The target was lipoate-protein ligase from an unclassified Arthrobacter: MTSSMAFEQPDPLLHGEYKVHGGKLVVVDLDVVDGQFAHVSLSGDFFLEPDEALQDINRALTGLPESSTPAEISAAVSAALPADAVLFGFSADAVAVAVRRALSKASGGRTTSGRSSRRRSFPPTSM

The starting design was a 63-residue minibinder: PITIILKLGAKLTEEQLEEILDIAKEVVKEYGYSMRNVALVISRGGPWTKEAVVKQVKEALSR

Backbone model:
């Protein structure tokens, strides 16, 4: 009956960016749930090959403790990648930097979601 | 973020990857998005062409 049965899942709350010197921009969005990384999303002006490498990175990061060091994050990413993976314009280390930046800023470094604090998804009825 | 999966040929050179990236960036900007909202992933497939890259990026951004 309701026309909005789809739940509104907001974007991950934590956002980190790292412009690799001589390379490309790496962007990581994620949440921390029960002290662990969750809902990891990688973006930027780089390439990944093959297509499963993107999900391999996201899965490698999911479940890591929020206290993970850059070295631990980089190692997890590297270990999860297919042997023939190509990371064009970035690296596992770059991902680790972006992740740690997301955690340092606690979404405070990205304020564009401030407009959504008006609860744009709070239309005629509230749940 | 929007994941754009490009079904292109295997064994692309670094020069071809840079060219593909430049093409994709122009289409992404044309649609009003930032590369901060995009992940570009290459899936192995047939030969690539500039037209195929443009078409696939546009299709992904239109969904």
């Amino acid at each position: 009956m309701t026309s909005s049965m789809a739940f509104e899942q907001p974007d991950p709350l934590l956002h980190g960016e790292y412009k690799v010197h001589g390379g490309k921009l790496v962007v990581v969005d994620l949440d921390v749930v029960d002290g662990q990384f969750a809902h990891v999303s990688l973006s930027g002006d780089f390439f990944l090959e093959p297509d499963e490498a993107l999900q391999d990175i996201n899965r490698a990061l999911t479940g890591l403790p929020e206290s993970s060091t850059p070295a631990e994050i980089s190692a997890a990413v590297s270990a999860a990648l297919p042997a023939d993976a190509v990371l064009f314009g970035f690296s596992a280390d770059a991902v680790a930097v972006a992740v740690r930046r997301a955690l340092s800023k606690a979404s405070g470094g990205r304020t564009t979601s401030g407009r959504s604090s008006r609860r744009r998804s709070f239309p005629p009825t509230s749940m | 973020p929007i994941t754009i999966i490009l079904k292109l040929g295997a064994k692309l050179t670094e020069e071809q990857l840079e060219e593909i990236l430049d093409i994709a960036k122009e289409v992404v900007k044309e649609y009003g998005y930032s590369m901060r909202n995009v992940a570009l992933v290459i899936s192995r497939g047939g030969p690539w062409t500039k037209e195929a890259v443009v078409k696939q990026v546009k299709e992904a951004l239109s969904r």

The site centered on target residues Ser41 to Leu54. The binder's second strand ran along this stretch, making backbone hydrogen bonds with Gly44, Leu48 and Asp51, while its first helix covered the target's Phe47 and Phe88. Around those rings lay charged target residues, including Glu17, Lys24, Asp45 and Glu49.

All structures and effects on binding described here were computed, with nothing measured in a lab. A script made each variant from the working design, meaning the best one so far.

For the first variant, R36Q, predicted binding to the target was lower. Arg36, in a binder loop, had formed a salt bridge with the target's Glu17 and rested against Leu25 and Val27. Glutamine is shorter and neutral, so losing the charge pair was a plausible cause, though the variant could not be placed reliably.

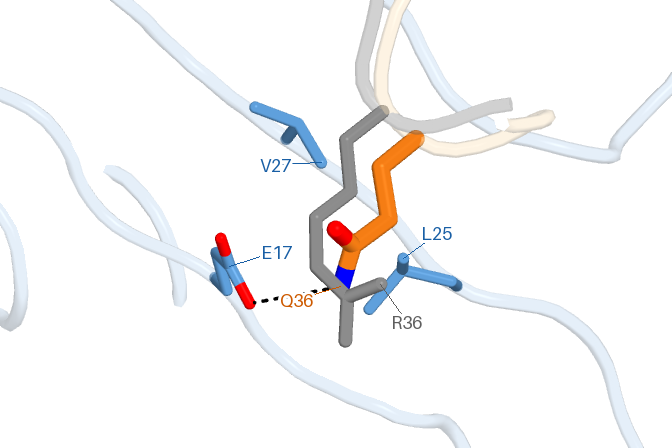
R36Q, with the old side chain in gray, the new one in orange, and target residues Glu17, Leu25 and Val27 in blue. Each close-up shows one of several predicted models, with close polar atoms joined by dashes; the text counts only contacts that most of the models share.

S43R, in the binder's second strand, left the predicted stability of the complex about unchanged. The serine had touched the target's Asp51, and arginine added a salt bridge there, while binder Arg44 gained one with target Glu49. These pairings brought no clear benefit, and the replacement was not kept.

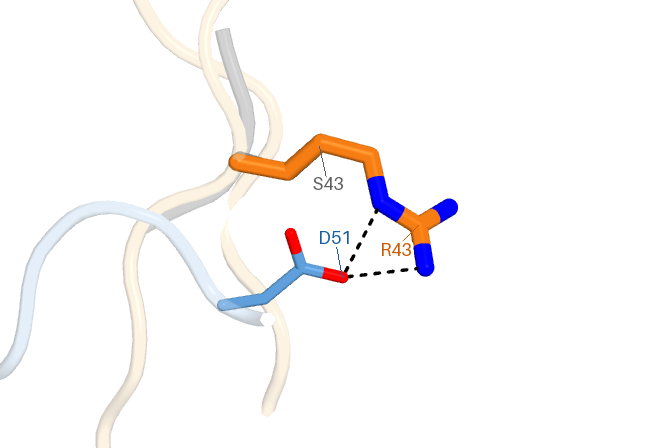
S43R beside the target's Asp51.

With R44K, one position along, modelled binding held steady. Arginine had paired with the target's Asp84, whereas lysine only grazed Glu49, suggesting that the Asp84 bridge contributed little. The working design retained Arg44.

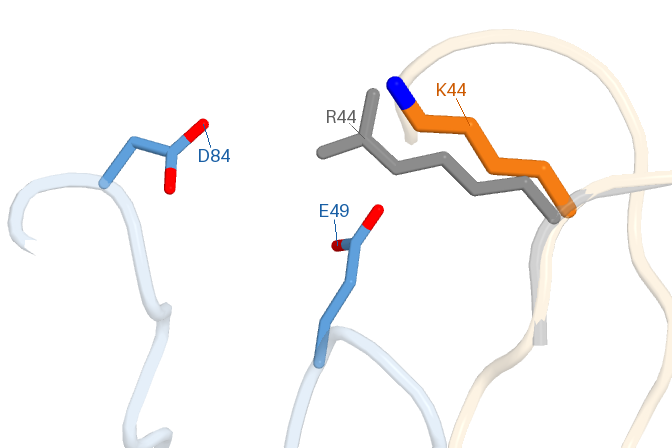
R44K with target residues Glu49 and Asp84.

For E18Q, R36W and I42V together, expected binding was weaker, and no dependable structure of the complex emerged. The replacements removed the charges that had paired with the target's Lys24 and Glu17, and shortened a strand side chain lying against its Phe47 and Glu49. Any of these could have contributed.

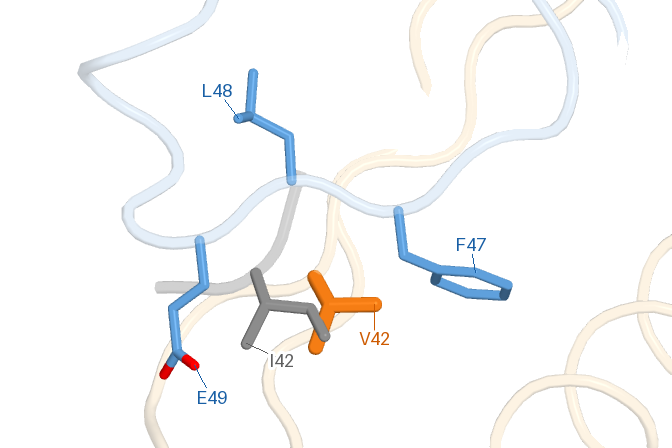
I42V near target residues Phe47, Leu48 and Glu49.

A39F was predicted to destabilize the complex severely. Ala39, in the second strand, had only brushed the target's Leu42, Ser43 and Leu54. The variant's position was uncertain, but a phenyl ring may simply have been too large for a spot where the two backbones ran close together.

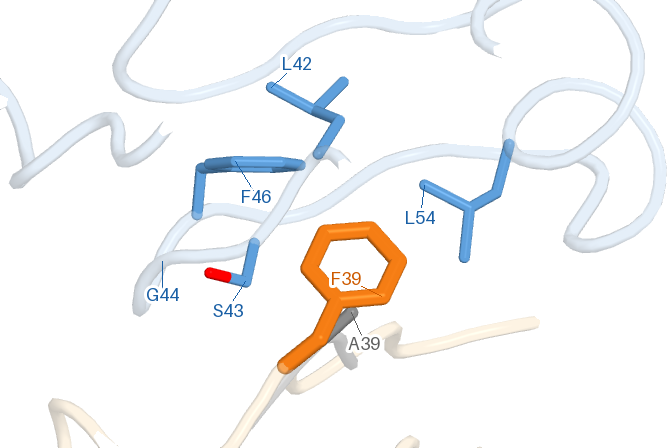
A39F among target residues Leu42, Ser43, Gly44, Phe46 and Leu54.

When L6V, V38L and L40F were tried together, modelled binding dropped. Binder strand residues Leu6 and Leu40 had leaned on the target's Phe47, and the backbones of Val38 and Leu40 had bonded to its Gly44 and Leu48. All the replacements stayed hydrophobic, which pointed to a problem of shape, but there was no trustworthy pose to locate it.

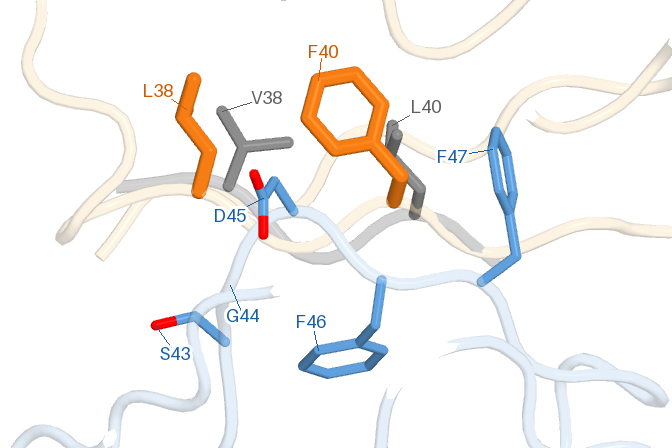
L40F and V38L along the target's Ser43 to Phe47.

For V38Q, L40M and I42R, all in the second strand, predicted binding was also lower. The original residues had supplied backbone hydrogen bonds to the target, with Leu40 and Ile42 also contacting its Phe47. Added polarity might have disturbed this arrangement, although the complex was too uncertain to show how.

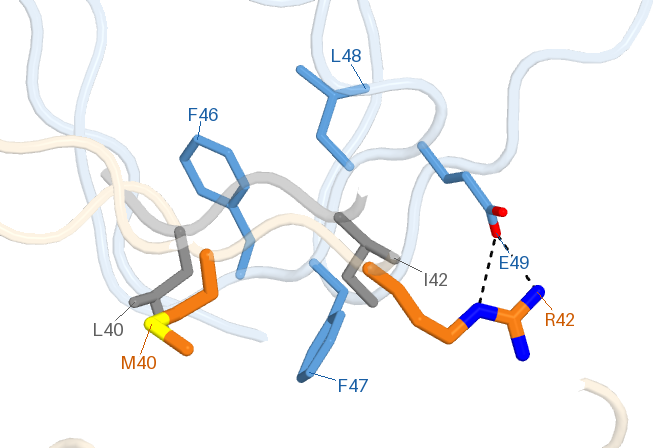
I42R and L40M along the target's Phe46 to Glu49.

The combination of L17N, L21W and N37Y greatly destabilized the modelled complex, leaving no convincing pose. In the first helix, Leu17 had covered the target's Phe47 and Phe88, and Leu21 had met its Lys24, Asp45 and Phe47. Binder loop residue Asn37 had made no lasting contact. A short polar group and a bulky ring may both have fitted the aromatic patch poorly, but neither was tested alone.

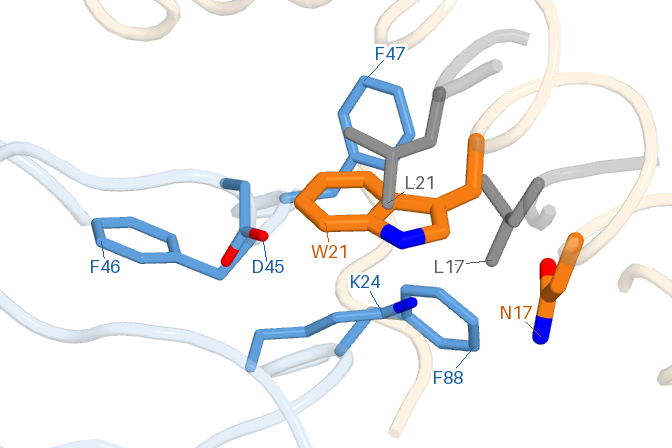
L21W and L17N, overlaid on the earlier design's pose, near target residues Lys24, Asp45, Phe47 and Phe88.

With E14D, in the first helix, computed binding stayed level. The shorter acid still touched the target's Phe88, and binder Arg44 lost its bridge to target Asp84 at no apparent cost. The starting sequence remained the working design.

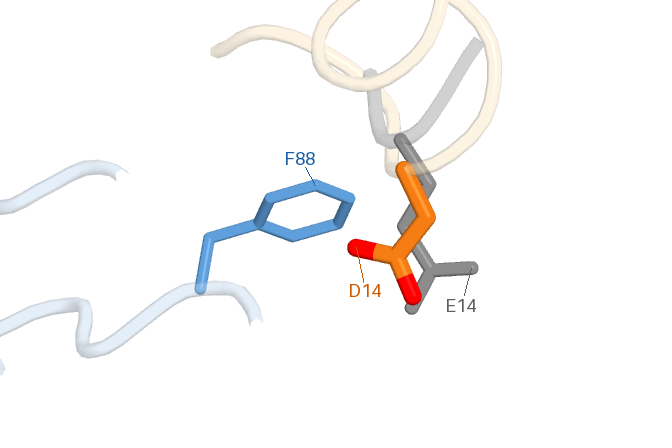
E14D beside the target's Phe88.

For L17K, predicted binding was higher, and this variant became the working design. Like leucine, lysine lay against the target's Phe47 and Phe88, probably because its long hydrocarbon stem can cover a ring while the charged tip reaches water. Binder Leu21 gained contact with target Phe46 and Phe88, and binder Arg44 with Glu49, while the binder's Glu14 slipped off Phe88.

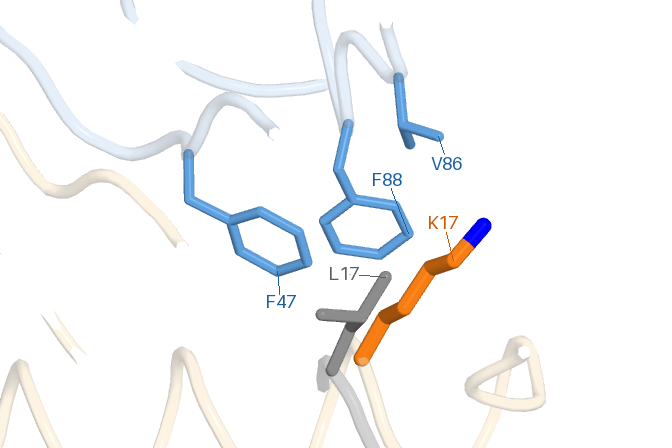
L17K with target residues Phe47, Val86 and Phe88.

I42R, S43R and R63Q together stabilized the predicted complex and were carried forward. Arg42 preserved isoleucine's packing and backbone bonds while adding a salt bridge to the target's Glu49, and Arg43 paired with its Asp51. Binder position 63 had no steady target contact before or after. Elsewhere, the binder's Leu12 reached Phe47, Glu14 returned to Phe88, and Arg44 let go of Glu49. Matching the acidic patch was a likely benefit, though S43R alone had made little difference and I42R was never isolated.

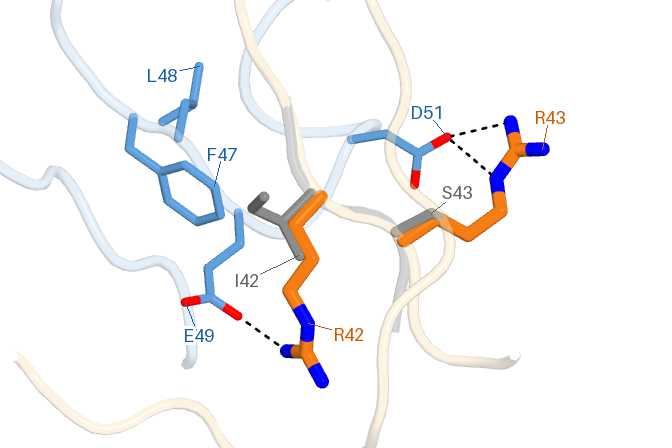
I42R and S43R with target residues Phe47, Leu48, Glu49 and Asp51.

With E14Q and L21Y, modelled binding fell sharply, and the binder had no reliable placement. Glu14 had touched the target's Phe88, while Leu21 had nestled among its Lys24, Asp45, Phe46, Phe47 and Phe88. Crowding by tyrosine would fit the earlier tryptophan result, although both rings arrived alongside other replacements.

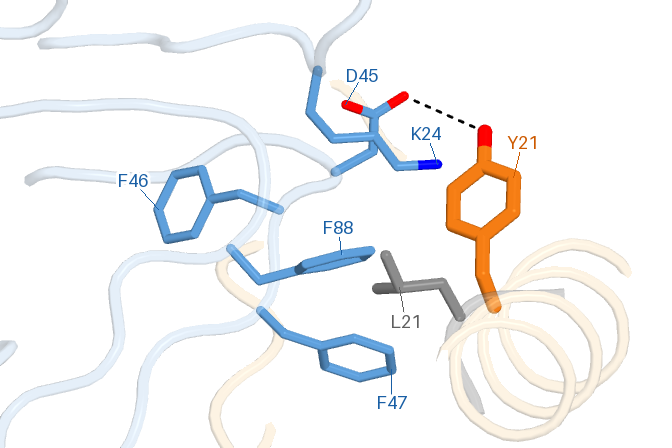
L21Y among target residues Lys24, Asp45, Phe46, Phe47 and Phe88.

For E14P, expected binding was stronger, and proline joined the working design. It only skimmed the target's Phe88, where glutamate had made fuller contact, so the contacts did not explain the gain. Proline often suits the beginning of a helix and may have steadied this one.

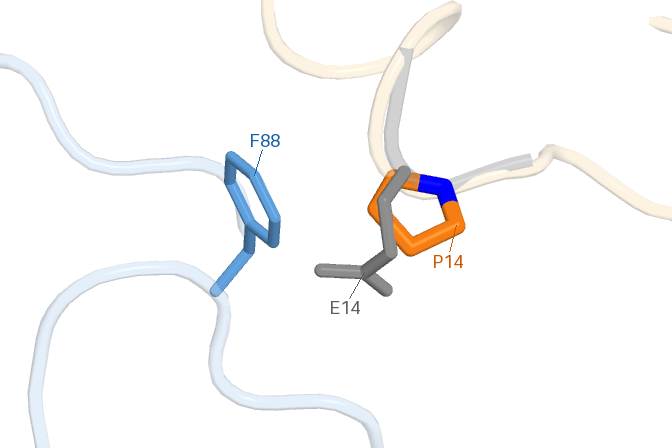
E14P beside the target's Phe88.

L40F with A52S was predicted to stabilize the complex, and both were kept. Phe40 retained leucine's contact with target Phe47 and its backbone bond to Leu48, and also reached Asp45. Binder Leu6 and Leu8 moved against Phe47 as Leu12 and Ile20 withdrew. Position 52, in the second helix, stayed off the interface, making L40F the likelier but unproven contributor. It had earlier been part of a losing combination, so its value may have depended on its neighbors.

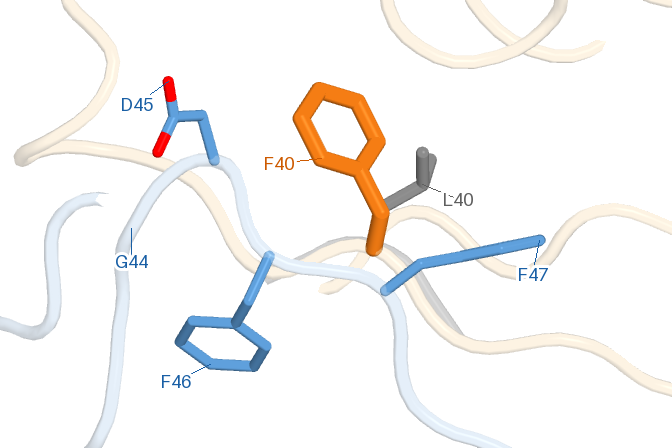
L40F along the target's Gly44 to Phe47.

With M35E, in the loop before the second strand, computed binding rose, and the replacement was adopted. Glutamate preserved methionine's backbone bond to target Gly44 and its contact with Asp45, and added packing against Leu25. Binder Arg36 also regained a contact with target Val27 that it had lost in the previous step. The extra packing may have outweighed placing a negative charge near Asp45.

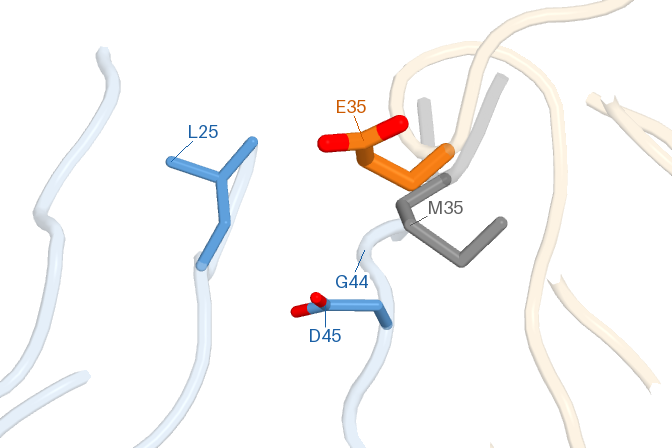
M35E with target residues Leu25, Gly44 and Asp45.

For L21P with K25L, both in the first helix, predicted binding was far lower. Pro21 touched the target's Lys24 and Phe47 but gave up leucine's contacts with Asp45, Phe46 and Phe88. The binder's new Leu25 still met Asp45, without lysine's salt bridge. Binder Lys17 also left Phe47, and Asp22 replaced Glu18 as the salt-bridge partner of target Lys24. A mid-helix proline could have distorted this whole face, though the lost charge may have mattered too.

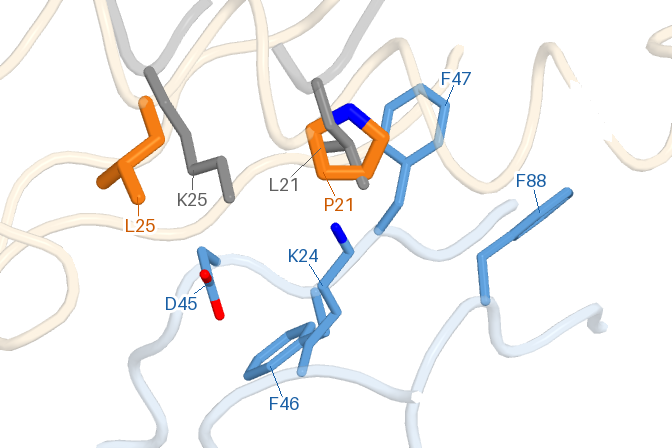
L21P and K25L with target residues Lys24, Asp45, Phe46, Phe47 and Phe88.

The best design overall was therefore the one completed by M35E, which also carried E14P, L17K, L40F, I42R, S43R, A52S and R63Q. Its interface was modelled with confidence, and its predicted binding was far better than that of the starting design.

Its sequence was: PITIILKLGAKLTPEQKEEILDIAKEVVKEYGYSERNVAFVRRRGGPWTKESVVKQVKEALSQ

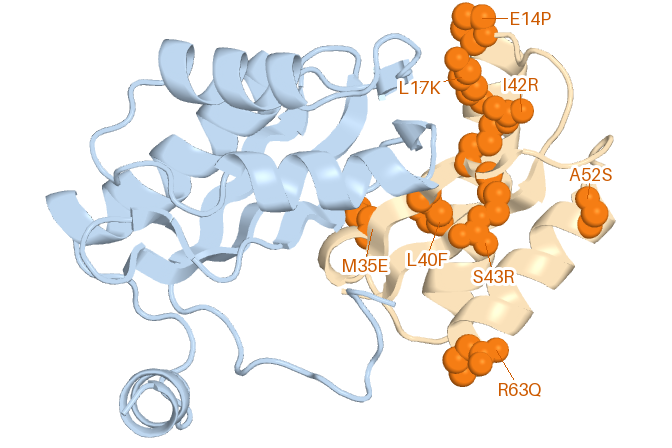
The final complex, with the target in pale blue, the binder in pale orange, and side chains that differ from the start as orange spheres.

Against this target, the predictions favored a binder strand whose positions 38, 40 and 42 bonded to the backbone of the target's Gly44, Leu48 and Asp51. They preferred a small alanine at 39 and, within combined replacements, phenylalanine at 40 and arginines at 42 and 43 facing the target's Glu49 and Asp51. In the preceding loop, they favored glutamate at 35 and an arginine at 36 to pair with target Glu17.

On the binder's helix, the preferred cover for the target's Phe47 and Phe88 was a long-stemmed lysine at 17 and a leucine at 21, with proline at 14. Binder Glu18 and Lys25 flanked this patch, pairing with the target's Lys24 and Asp45. The predictions argued against a bulky ring at 39 and against removing Arg36. Less directly, since those variants carried other replacements, they also argued against large aromatics or proline at 21.